# Substitutions in a minibinder against a bacterial oxygenase ferredoxin

## The starting design

The starting design is a helical minibinder of 74 residues, directed against the ferredoxin subunit of a bacterial non-heme iron oxygenase. All structures and all gains or losses in binding described here are computational predictions that no experiment has checked.

Target sequence: MARFVKVADVGEVPPGTVKLVFVEGFPVALYNVEGQVYATDDTCTHDEASMSEGKLTGPVIKCYLHGAEYDVRTGKVLRMPAVAPLNTHAVKVEGKEIWVSLDGQGQGGGSL

Starting binder sequence: QSPRERFRRISRRNARLLLKHYGIEDEELLERMAEKLMEKMEEKGGYEMAVRRESYVEVFREFKPEIERARRAQ

Co-folded model of the target and the binder:
């Protein structure tokens, strides 16, 4: 039984952008990749950096601090120095609202 | 650096981000929230993802009334 929390409206996350949101106080980054919204932990697995302050290029988020790169759709590491993947979270888009659940496992993603 | 030191810094940074989200610049509140996060995680036996998520949710619930009061005072 997944519990979804509304975190943003779709207009707050334009294509190609990353937005920091909080799911009951837990920091999560939302990524809009050409109309698909993904969610990961906001805290970089390599260091203390906020992923939402990184650079999103297509599905690749680059951490600003040490340049670690991850695929936001899967959380997989694409470039050192990161070793551990980002956790992903389930995303649901209903109307103009973006909802996230911390209870989901596997890939998250929601069509806008 | 030790895992405790690393997650202390992460907890402080994330508490600052959360308070900033609410428009709050209060270092004393930040420090108390960060310390409570560390307490919750250590009580639950570590800093693994499920422990961290549960701890954040619990701390947010505990501090939410105080966060709302601080917002109104600013």
């Amino acid at each position: 039984m997944a519990r979804f929390v509304k975190v943003a409206d779709v207009g707050e996350v334009p294509p190609g952008t990353v937005k920091l949101v909080f799911v009951e106080g837990f920091p999560v980054a939302l990524y809009n990749v050409e109309g698909q919204v993904y969610a990961t932990d906001d805290t970089c697995t390599h260091d203390e950096a906020s992923m939402s302050e990184g650079k999103l290029t297509g599905p690749v988020i680059k951490c600003y601090l040490h340049g670690a790169e991850y695929d936001v759709r899967t959380g997989k590491v694409l470039r050192m120095p990161a070793v551990a993947p980002l956790n992903t979270h389930a995303v649901k888009v209903e109307g103009k609202e973006i909802w996230v659940s911390l209870d989901g496992q596997g890939q998250g993603g929601g069509s806008l | 650096q030790s895992p405790r030191e690393r997650f202390r810094r992460i907890s402080r940074r994330n508490a600052r981000l959360l308070l900033k989200h609410y428009g709050i610049e209060d270092e004393e509140l930040l420090e108390r929230m960060a310390e409570k996060l560390m307490e919750k995680m250590e009580e639950k036996g570590g800093y693994e993802m499920a422990v961290r998520r549960e701890s954040y949710v619990e701390v947010f619930r505990e501090f939410k009334p105080e966060i709302e009061r601080a917002r109104r005072a600013q």

The binder meets the target with helices 1 and 3. Near the beginning of helix 1, its R6, R9, I10 and R13 face a loop carrying target residues T43, T45 and E48, with R9 forming a salt bridge to E48. Binder N14 hydrogen-bonds to target T43 and rests against P27. Farther along, binder L17 lies against target L20, and binder L18 and H21 against target F22.

Helix 3 covers the target's E24–P27 stretch with R53, Y56, V57 and F60, while its R61 pairs with target E24 and its M49 touches target N87. Each design below is made from, and compared with, the best one so far, called the working design. All substitutions are in the binder.

## Design 1: Y56F

Y56F, in helix 3, is predicted to impair binding severely. The tyrosine lies against target F26 and P27, and phenylalanine keeps its ring while giving up the hydroxyl. The variant cannot be placed reliably on the target, so there are no new contacts from which to explain the loss. The starting design remains the working design.

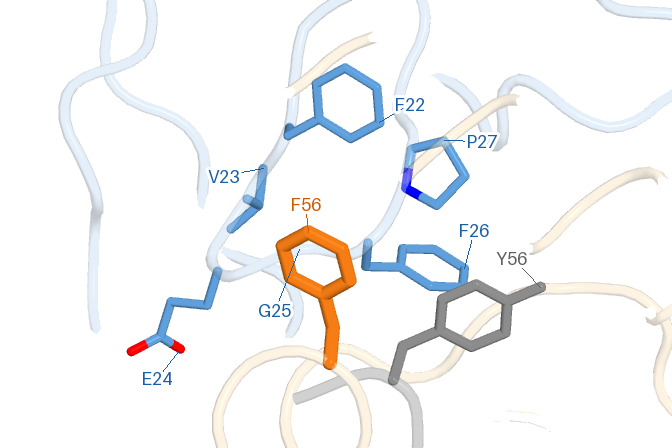
Y56F laid onto the earlier design's pose beside target residues F22 to P27, with the old side chain in gray, the new one in orange and the target's residues in blue. Throughout, dashed lines are the polar contacts of just the one model drawn; some don't hold up in repeat predictions, and the text doesn't count them.

## Design 2: I24L

The loop substitution I24L is predicted to improve binding. Neither side chain makes lasting contact with the target, so the contacts do not account for the gain. Leucine branches farther from the backbone than isoleucine and may suit the loop that follows helix 1 better. I24L is carried forward.

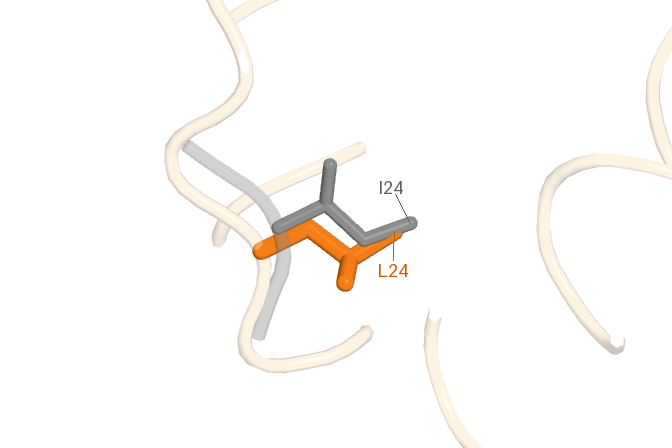
I24L, with no target residue near enough to be drawn.

## Design 3: F60Y

F60Y, in helix 3, is predicted to be harmful. Both rings sit against target E24 and G25, where the glycine's lack of a side chain lets a flat group approach the backbone. The added hydroxyl finds no new partner, and the unchanged contacts leave the decline unexplained. F60 is kept.

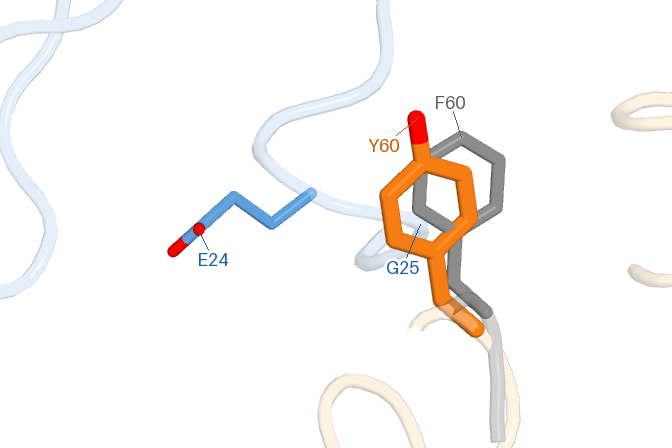
F60Y next to target E24 and G25.

## Design 4: Y56F

Made alongside L24, Y56F is predicted to diminish binding sharply. In the working design, Y56 spans target G25, F26 and P27, whereas the phenylalanine touches only F26. Elsewhere, binder R13 gains a salt bridge to target D42 and binder L17 reaches target F22. The narrower footprint suggests that the ring is seated less well here, though it does not establish the cause. The substitution is dropped.

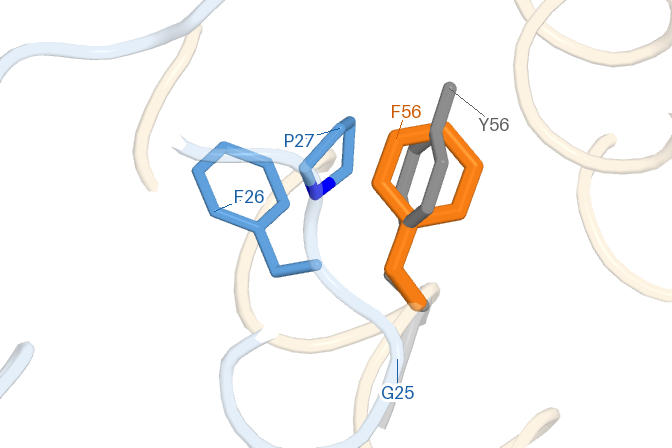
Y56F with target G25, F26 and P27.

## Design 5: L37I

Binding is predicted to be impaired by L37I, in helix 2. Both residues stay clear of the target, so any effect is probably indirect. Isoleucine is less favorable in a helix than leucine and may disturb the support for the binding helices. L37 stays.

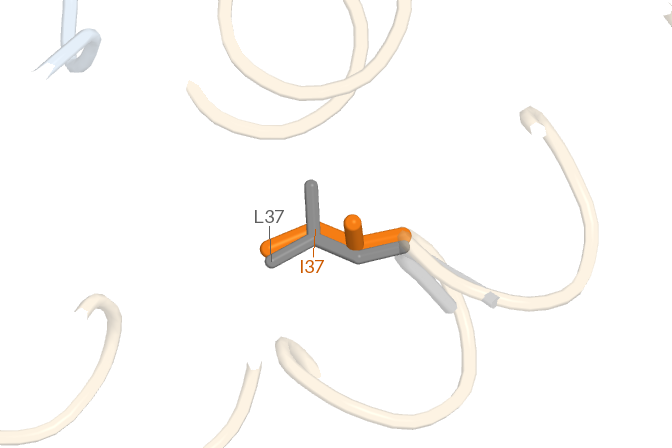
L37I, which has no target residue close enough to show.

## Design 6: Y56F and F60Y

Combining Y56F with F60Y is predicted to be very harmful. The pair in effect moves a hydroxyl one turn along helix 3. F56 still covers target G25, F26 and P27, Y60 still meets E24 and G25, and binder L17 gains contact with target F22. Nothing in these contacts explains the result, although it agrees with the predicted harm from each substitution alone. Neither is kept.

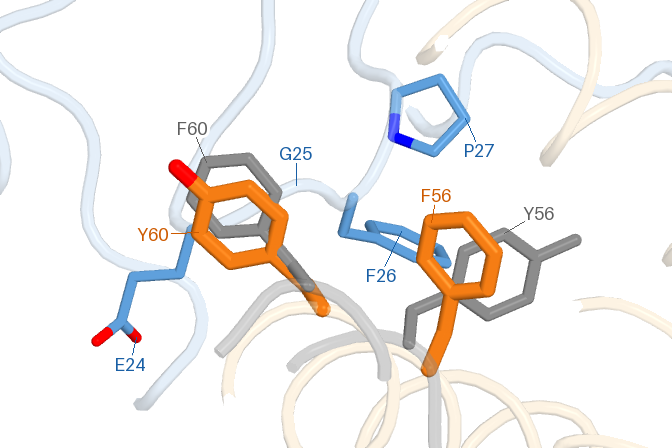
Y56F and F60Y along target residues E24 to P27.

## Design 7: V57I

V57I, in helix 3, is predicted to be harmless but no help. Valine rests against target E24, while the slightly larger isoleucine only grazes E24 and L102. The position seems to have room for an extra carbon without making use of it. The working design retains V57.

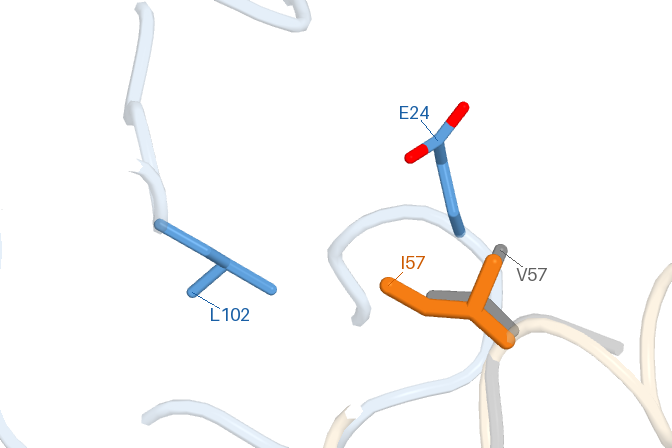
V57I near target E24 and L102.

## Design 8: H21K

H21K, in helix 1, is predicted to diminish binding. The lysine preserves the histidine's contact with target F22 but brings a positive charge close to target K19. Repulsion between the lysines is a plausible cause, and a flexible chain may also match F22 less well than a ring does. In addition, binder I10 loses touch with target T43, while binder R6 comes to lie against target E48. H21 is retained.

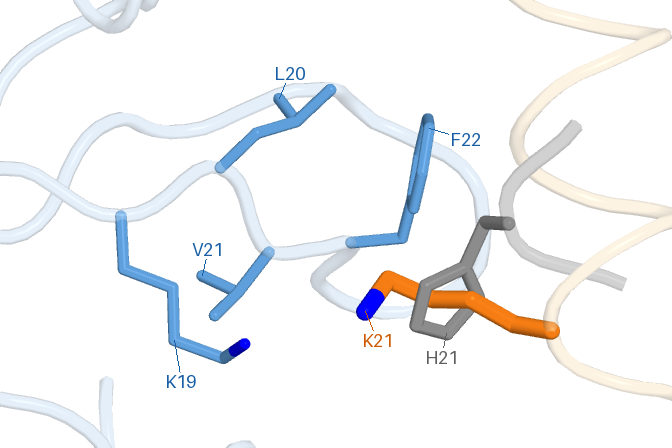
H21K beside target K19, L20, V21 and F22.

## Design 9: R52H and Y56F

Together, R52H and Y56F in helix 3 are predicted to boost binding. R52 has no persistent contact with the target, but H52 settles against target F26. One turn away, F56 covers G25, F26 and P27 as the tyrosine did, so both binder rings now adjoin the same target ring.

The rest of the interface also shifts. Binder R13 gains a salt bridge to target D42 and contact with T43, and binder L17 trades target L20 for F22. Binder M49 leaves target D41, and binder R53 loses a hydrogen bond to the backbone of target L102.

This design differs from design 4 only by R52H, so the histidine is what changes the prediction when F56 is present, perhaps by helping to seat helix 3 on F26. Whether it would also help beside Y56 is untested. Both substitutions join I24L in the working design.

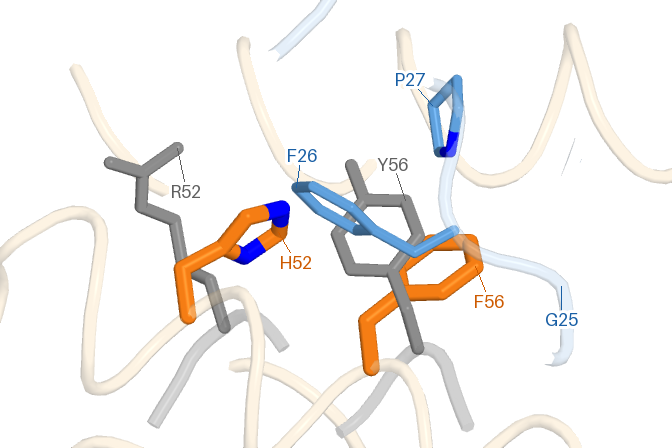
R52H and Y56F with target G25, F26 and P27.

## Design 10: R9K and V57L

The pairing of R9K in helix 1 with V57L in helix 3 is predicted to impair binding. K9 still touches target E48 but lacks the arginine's salt bridge, possibly because lysine is shorter and has fewer ways to engage a carboxylate. L57 keeps the contact with target E24 and extends to L102. The lost bridge is a reasonable suspect, but the two effects cannot be separated. Both substitutions are set aside.

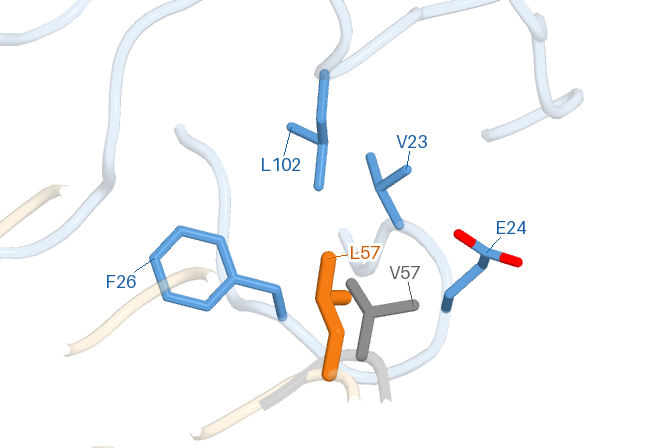
V57L among target V23, E24, F26 and L102.

## Design 11: F60Y

With H52 and F56 in place, F60Y is predicted to leave binding essentially unchanged. Tyrosine again occupies the phenylalanine's position against target E24 and G25. Its cost thus appears to depend on the surrounding sequence, and in no case does the hydroxyl add a contact. F60 remains.

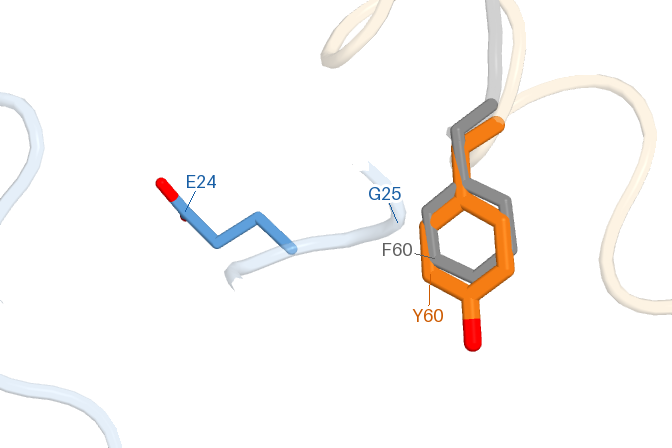
F60Y against target E24 and G25.

## Design 12: H52W

A large loss of binding is predicted for H52W. Tryptophan touches target F26 as histidine does, but changes appear along helix 1. Binder R13 loses its salt bridge to target D42 and both its hydrogen bond and its nonpolar contact with T43. Meanwhile, binder R6 gains a hydrogen bond to the backbone of target H46, and binder M49 meets target T43. The bulkier ring may force the binder to sit differently. H52 is kept.

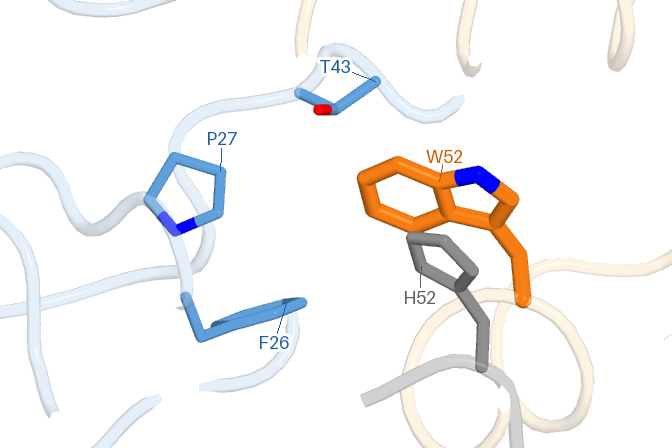
H52W near target F26, P27 and T43.

## Design 13: N14M and F60Q

N14M in helix 1 and F60Q in helix 3 are together predicted to diminish binding greatly, and the variant has no dependable bound arrangement. N14 touches target P27 and hydrogen-bonds to T43, a bond that methionine is poorly equipped to replace. Glutamine removes the ring that lies over target E24 and G25. Either loss could matter, and neither substitution is adopted.

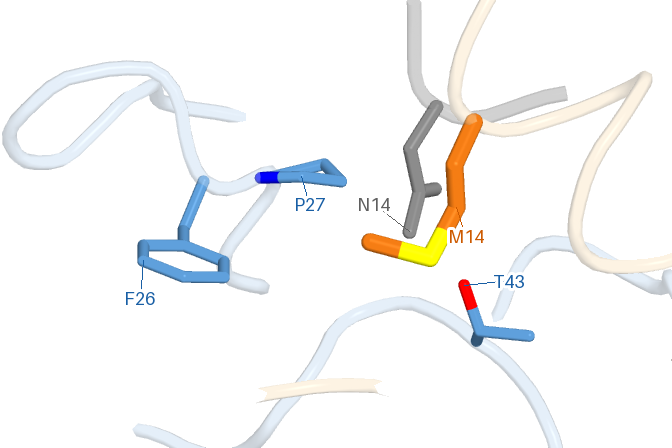
N14M with target F26, P27 and T43.

## Design 14: F7K and V57M

Introducing F7K in helix 1 with V57M in helix 3 is predicted to be strongly harmful. The variant's position on the target is too uncertain to read contacts from. F7 does not steadily touch the target, so a charge here might upset the binder's own packing. Methionine, for its part, puts a longer chain where valine meets target E24. The cause is unresolved, and the working design stands.

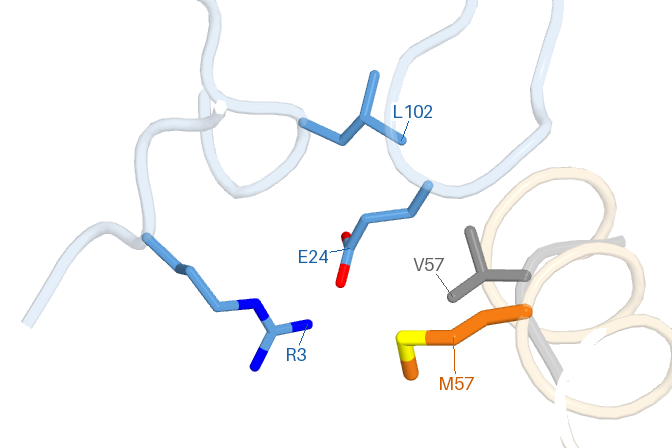
V57M laid onto the earlier design's pose, near target R3, E24 and L102.

## Design 15: F56M

F56M is predicted to be harmless, with binding about the same. Methionine holds on to target F26 but gives up G25 and P27. Binder R13 exchanges its contacts with target D42 and T43 for a salt bridge to target E53, and binder R6 gains hydrogen bonds to the backbone of target C44 and D47. These gains may offset the losses. The result also cautions against blaming design 12 on R13 alone, or design 4 on a narrower footprint alone. F56 is retained.

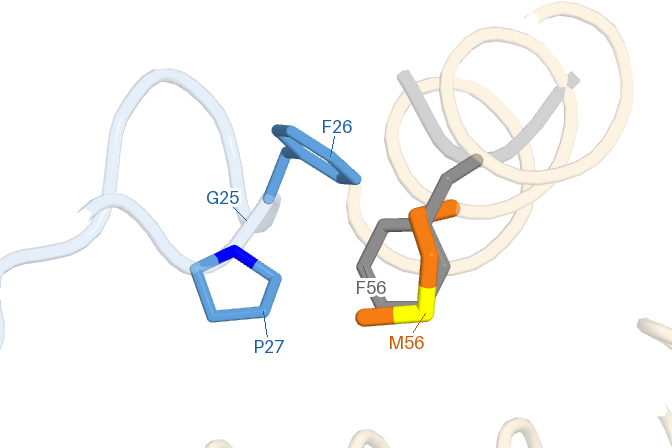
F56M over target G25, F26 and P27.

## Design 16: L18E and V57I

L18E in helix 1, made with V57I, is predicted to impair binding heavily. L18 touches target F22 and G25, whereas glutamate keeps only G25. I57 meets target E24 much as valine does. Since V57I alone was neutral in an earlier background, L18E is the likelier cause, as it replaces a hydrophobic partner for F22 with a charge. Neither is carried forward.

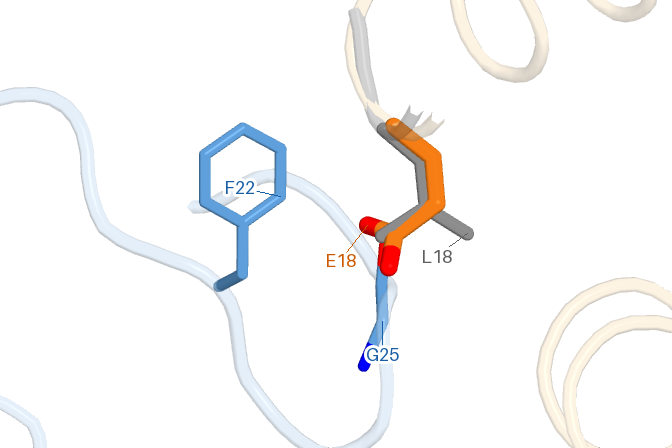
L18E beside target F22 and G25.

## The final design

The best design overall is design 9, which carries I24L, R52H and Y56F. It is predicted to bind far better than the starting design, and its interface is modelled with confidence.

Final binder sequence: QSPRERFRRISRRNARLLLKHYGLEDEELLERMAEKLMEKMEEKGGYEMAVHRESFVEVFREFKPEIERARRAQ

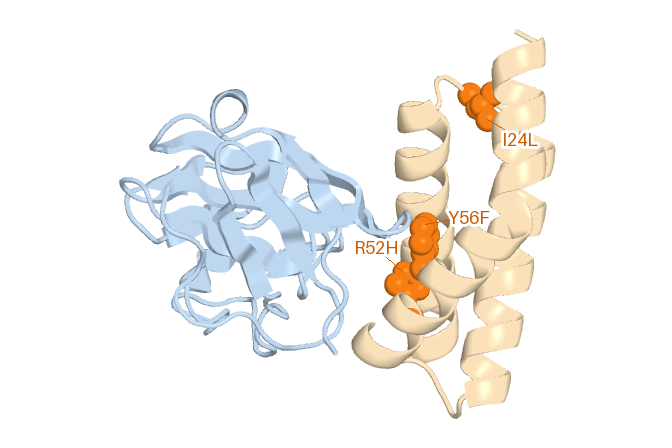
The final complex, with the target in pale blue, the binder in pale orange and the side chains that differ from the start as orange spheres.

## What the target asks of a binder

The predictions favor nonpolar and aromatic cover for the target's F22–P27 stretch. Binder L17, L18 and H21 surround target F22, while H52, R53 and F56 meet target F26. Position 52 does best with a compact ring, and phenylalanine at 56 succeeds only in the company of that histidine, where methionine serves about as well. Phenylalanine at 60 and valine at 57 suffice beside target E24, with no predicted gain from tyrosine or isoleucine, respectively.

Around this patch, the favored design sets arginines against the target's acids: binder R6 and R9 with E48, R13 with D42, R53 with D41 and R61 with E24. Binder N14 supplies a hydrogen bond to target T43, and binder I10 lies against T43 and E48. Support for these roles comes from modelled contacts and paired substitutions, so their individual worth is uncertain.

The predictions argue against tryptophan at binder position 52, a positive charge at 21 near target K19, and probably an acid at 18 beside target F22. Away from the interface they prefer leucine to isoleucine at both 24 and 37, so even conservative changes there deserve care.